# Fitting a helical minibinder to a DUF6273 protein

The target is a DUF6273 domain-containing protein from the bacterial family Lachnospiraceae, and the sequence used here may be just one domain of it. The binding site spans strands and neighboring loops, where tyrosines and a tryptophan mix with aliphatic and polar side chains.

Target sequence: MKEENIGVLSAGERFGFKGFEWIVLDNNVDGGVLVIMASAWNNEEYSFDDDGCNNYAKSSLRRKLLNELLPVLGEDNLIPHEVDMVADNGDDRYGTVTDRVFILSCDEYRKYRKHVPLLPEWMWTCTPWYISDAGHGSHVRYVNVTGILNHYNAYYGYGVAPACVFNPKNLKLHRQVQMVEA

The binder is a 65-residue miniprotein that meets this surface with its second and third helices.

Starting design: MTKFEKMEKEAIKIAKEWYKEGLDIDTIEPKFDKAYQDLYNMSSKEERKKINNILLAILEALKKL

Nothing here has been assayed, and all structures and effects on binding are model predictions. Each variant is made from the current lead, the best design so far, and compared with it. Substitutions always refer to the binder.

## Along helix 2

The first variant, E29S, is expected to make little difference. The binder's Glu29 hydrogen-bonds to the target's Thr146 and rests against its Ile148, while the shorter serine only grazes them. This suggests that the glutamate's contacts bring little net benefit. The starting design remains the current lead.

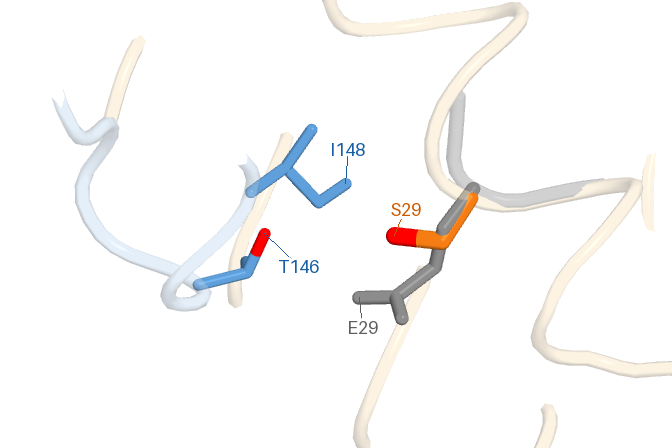
E29S beside Thr146 and Ile148, with the old side chain in gray, the new one in orange and the target's residues in blue. These views use one predicted model apiece and draw its polar contacts as dashes; some don't hold up in repeat predictions, and the text doesn't count them.

Q37E and N41W, made together, are expected to hurt badly. The binder's Gln37 lies against the target's Trp122 and Tyr152 and hydrogen-bonds to Tyr142 and the backbone of His151. Its neighbor Asn41 sits among the target's Tyr152, Tyr156 and Tyr158. The variant cannot be placed reliably on the target. Glutamate lacks glutamine's hydrogen-bond donor and tryptophan may be too bulky, but either could be responsible.

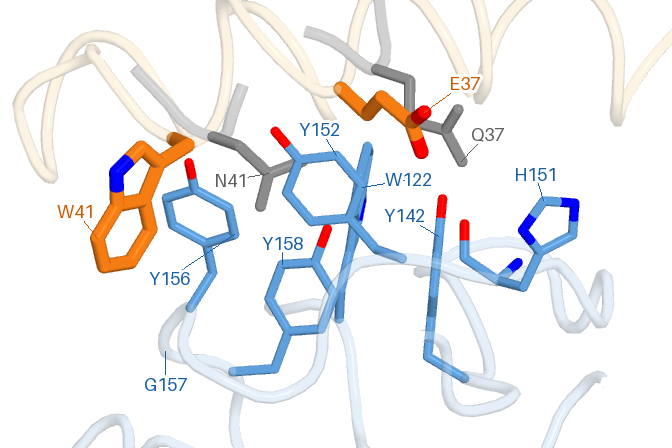
Q37E and N41W with the target's Trp122, Tyr142, His151, Tyr152, Tyr156 and Tyr158.

Y40L is also expected to hurt a great deal. The binder's Tyr40 sets its ring against the target's Trp122 and Tyr158 and hydrogen-bonds to the Trp122 backbone. With leucine, no dependable binding arrangement emerges, plausibly because it offers neither a flat aromatic face nor a hydroxyl.

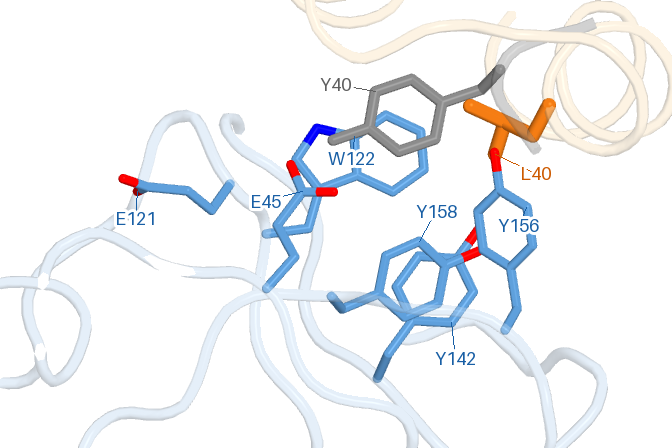
Y40L near the target's Glu121, Trp122 and Tyr158.

One position along, N41A is expected to help. Alanine gives up the asparagine's hydrogen bond and packing with the target's Tyr158 but still touches Tyr152 and Tyr156. Elsewhere, the binder's Asp33 gains contact with the target's Ile148, and its Lys45 gains a hydrogen bond to the target's Asn43, while its Arg48 loses a salt bridge to the target's Glu45. A small, helix-favoring residue may simply sit more comfortably against these tyrosines. This variant becomes the current lead.

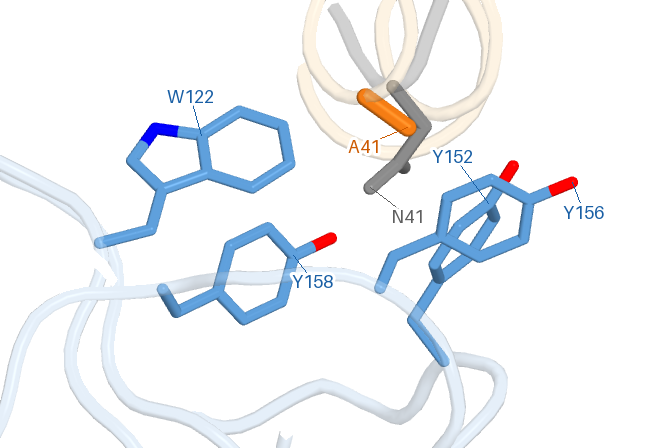
N41A among the target's Trp122, Tyr152, Tyr156 and Tyr158.

## The loop around the target's Trp122

Pairing Y40F on helix 2 with L59Y on helix 3 is expected to hurt severely. Phenylalanine keeps the ring but lacks the hydroxyl that reaches the backbone of the target's Trp122, while tyrosine adds bulk where the binder's Leu59 meets the target's Thr146. The predicted complex is too uncertain to read new contacts from, and the two effects cannot be separated.

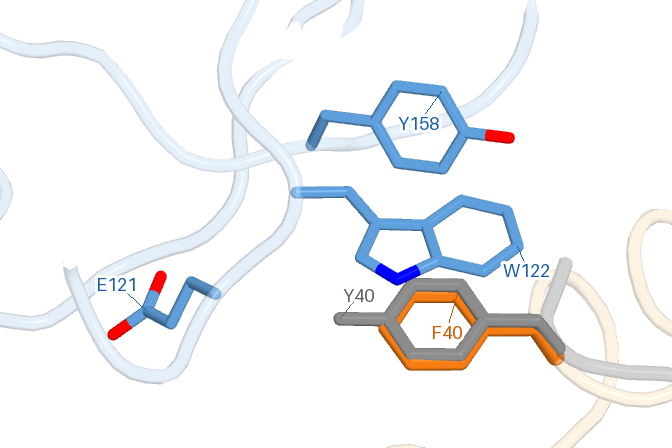
Y40F beside the target's Glu121, Trp122 and Tyr158.

On helix 3, N52K is expected to hurt a lot. The binder's Asn52 hydrogen-bonds to the target's Trp122 and Pro120 backbone, and leans on Val145. Lysine keeps the backbone bond and lies against Pro120 and Val145, but loses the bond to Trp122. Along the same helix, Lys45, Arg48 and Leu56 also lose contacts. A short, neutral amide seems to fit this spot better than a long, charged chain.

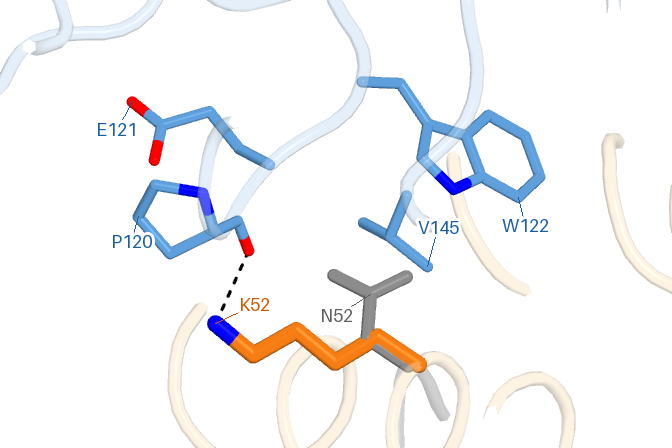
N52K with the target's Pro120, Glu121, Trp122 and Val145.

## The strands and their neighboring loops

P30N, on helix 2, is expected to help greatly. The binder's Pro30 touches the target's Ile148, whereas asparagine hydrogen-bonds to the nearby Asn150. The binder's Asp33 also gains packing against the target's Tyr142. The new bond may contribute, and so may the removal of proline, which restricts the backbone and lacks the amide hydrogen used in helical bonding. P30N joins N41A in the current lead.

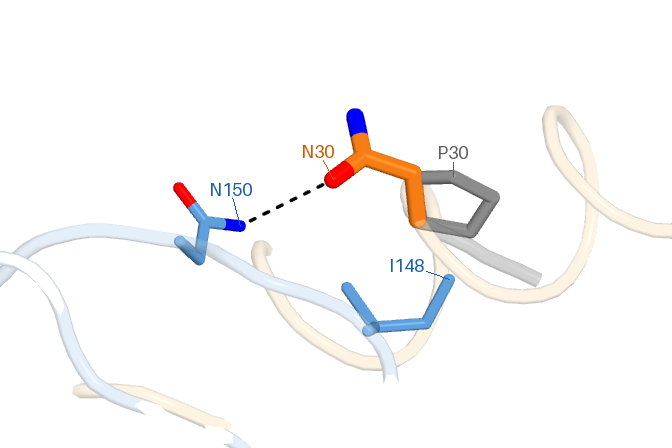
P30N next to the target's Ile148 and Asn150.

The next variant combines D33H with L55Y and is expected to hurt markedly. The binder's Asp33 hydrogen-bonds to the target's Tyr142, Asn144 and Asn150, and histidine keeps those partners. On helix 3, Leu55 touches the target's Trp122 and Val145; tyrosine trades Trp122 for Thr146 and bonds to Asn144. Meanwhile the binder's Asn30 and Gln37 lose hydrogen bonds, though Gln37 gains some packing, and its Leu59 leaves the target's Thr146. The larger side chains may make their own contacts at their neighbors' expense.

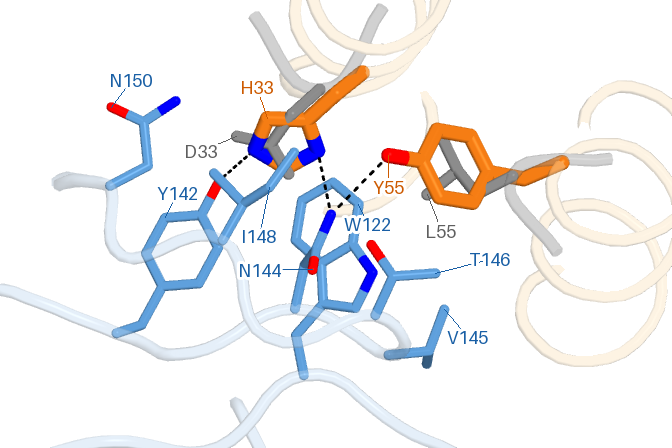
D33H and L55Y with the target's Trp122, Tyr142, Asn144, Val145, Thr146 and Asn150.

With Y40W, the substitution is expected to hurt substantially. Tryptophan still lies against the target's Trp122 and Tyr158, but tyrosine's hydrogen bond to the Trp122 backbone is gone. The binder's Gln37 also loses touch with that tryptophan, and its Arg48 no longer bonds to the backbone of the target's Gly157. Every replacement tried at position 40 lacks the hydroxyl, which suggests that it matters alongside the size of the ring.

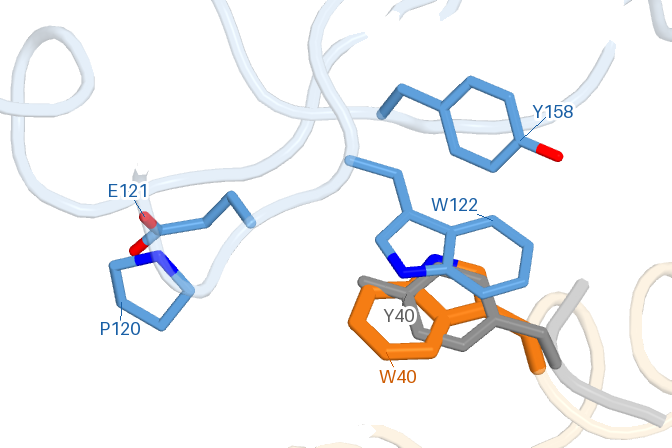
Y40W against the target's Pro120, Glu121, Trp122 and Tyr158.

## Helix 3 and the target's Val145

Together, Y36F and L56K are expected to hurt. Binder position 36, on helix 2, only brushes the target's Trp122 with either ring, and position 56, on helix 3, touches the target's Val145 as either leucine or lysine. The contacts therefore don't explain the result, although a charge beside a nonpolar valine could be unfavorable.

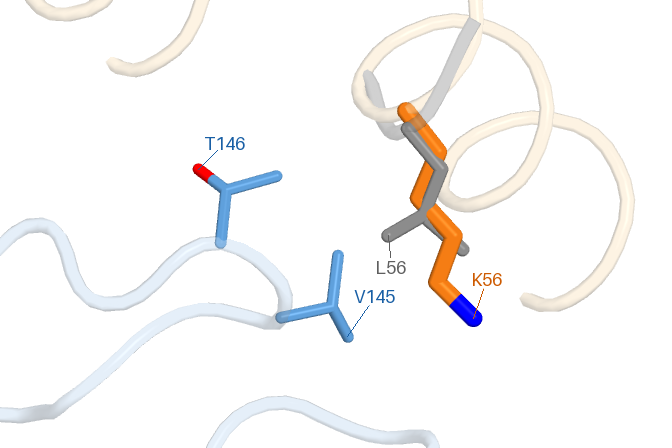
L56K near the target's Val145 and Thr146.

On its own, L55Y is expected to hurt heavily. Here tyrosine keeps leucine's contacts with the target's Trp122 and Val145, and the losses appear over on helix 2. The binder's Glu29 parts from the target's Thr146 and Ile148, and its Asp33 stops packing against the target's Tyr142. The larger ring may shift how the helices sit. Since L55Y is damaging by itself, the earlier pairing says little about D33H.

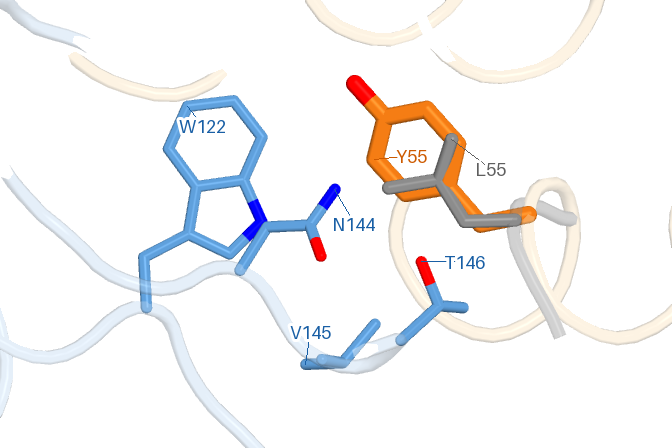
L55Y with the target's Trp122, Asn144, Val145 and Thr146.

N52R is expected to hurt sharply. Where the binder's asparagine links the target's Pro120 backbone and Trp122, arginine leaves the model without a trustworthy placement for the binder. As with lysine, the likely problem is too much length, a positive charge, or both.

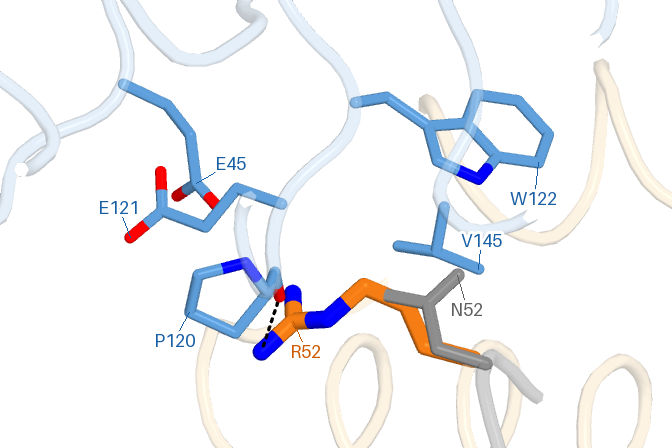
N52R among the target's Glu45, Pro120, Glu121, Trp122 and Val145.

## Around the target's Ile148 and Asn150

On helix 2, D33R is expected to hurt greatly. The binder's Asp33 nestles against the target's Trp122 and Ile148 while hydrogen-bonding to Tyr142, Asn144 and Asn150. With arginine, no convincing complex forms in the model. Swapping a compact hydrogen-bond acceptor for a long donor of opposite charge probably disrupts this network.

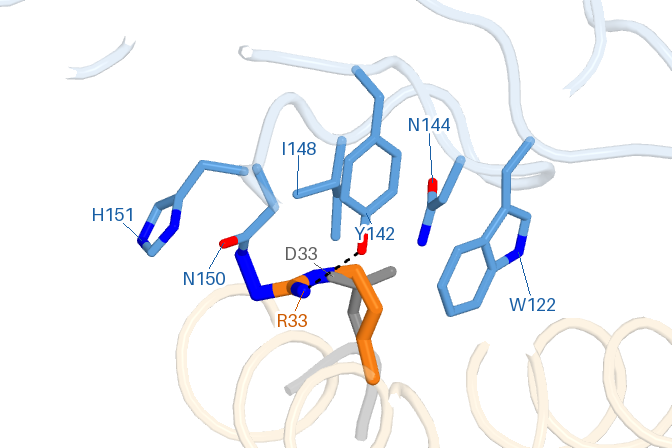
D33R facing the target's Trp122, Tyr142, Asn144, Ile148 and Asn150.

The combination of E29L and K34S is expected to help. The binder's Leu29 gives up glutamate's hydrogen bond and lays a nonpolar surface against the target's Thr146 and Ile148. Its Ser34 hydrogen-bonds to the target's Asn150, which lysine scarcely touches, while the binder's Asn30 loses its own bond to that residue. Both substitutions make chemical sense, but neither is tested alone, so the credit goes to the pair. Both enter the current lead.

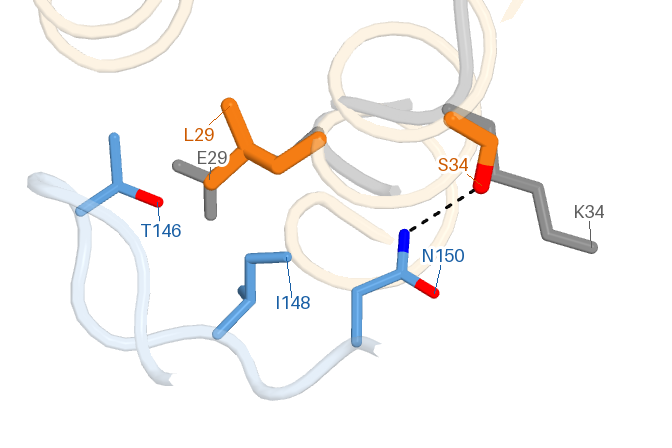
E29L and K34S beside the target's Thr146, Ile148 and Asn150.

L29F with L59A is expected to hurt badly. In the current lead, the binder's Leu29 and Leu59 meet the target's Thr146 from separate helices. Phenylalanine keeps only the contact with the target's Ile148, and alanine hardly reaches Thr146. Uncovering that threonine is a plausible cause, though each substitution's share is unknown.

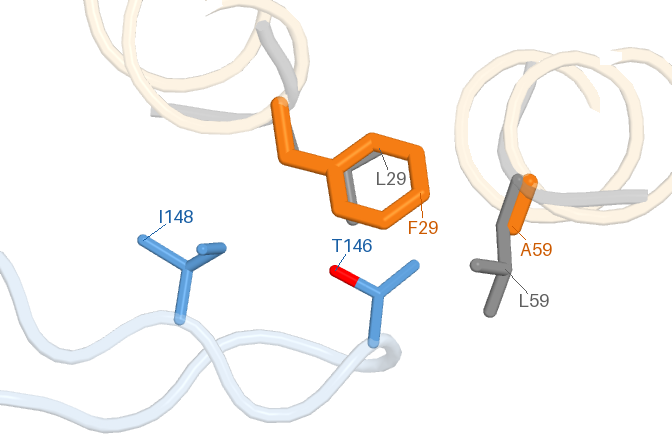
L29F and L59A near the target's Thr146 and Ile148.

## The whole interface

The best design of the series carries E29L, P30N, K34S and N41A, which together are expected to help greatly relative to the start.

Final design: MTKFEKMEKEAIKIAKEWYKEGLDIDTILNKFDSAYQDLYAMSSKEERKKINNILLAILEALKKL

Its interface is modelled with confidence. The binder's Asn30 now rests on the target's Ile148, and its Arg48 again forms a salt bridge with the target's Glu45.

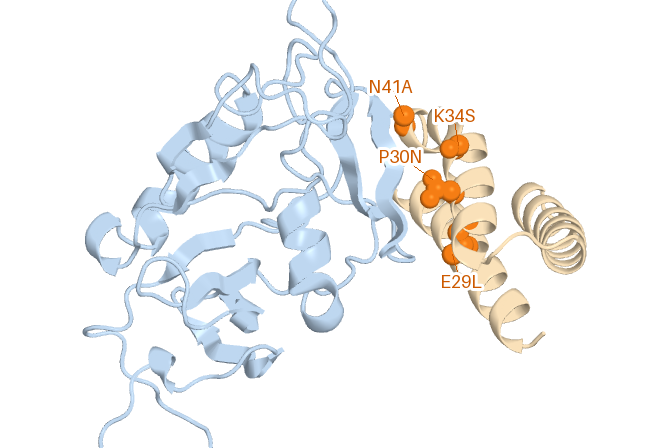
The final complex, with the target in pale blue, the binder in pale orange and the side chains that differ from the start as orange spheres.

The predictions favor a binder built around precisely sized polar side chains: Asp33 and Gln37 facing the target's strands, and Tyr40 and Asn52 hydrogen-bonding to its Trp122 loop. Single substitutions support Asp33, Tyr40 and Asn52, while the case for Gln37 rests on its contacts and a paired change.

Around that core, they favor a small alanine at binder position 41, asparagine over proline at 30, and leucine at 29 together with serine at 34. Leucines at 55, 56 and 59 cover the target's Val145 and Thr146. The changes to avoid are long, positive side chains at binder positions 33 and 52, a bulky tyrosine at 55, and the loss of tyrosine at 40. In these models, the target prefers a close fit to added bulk.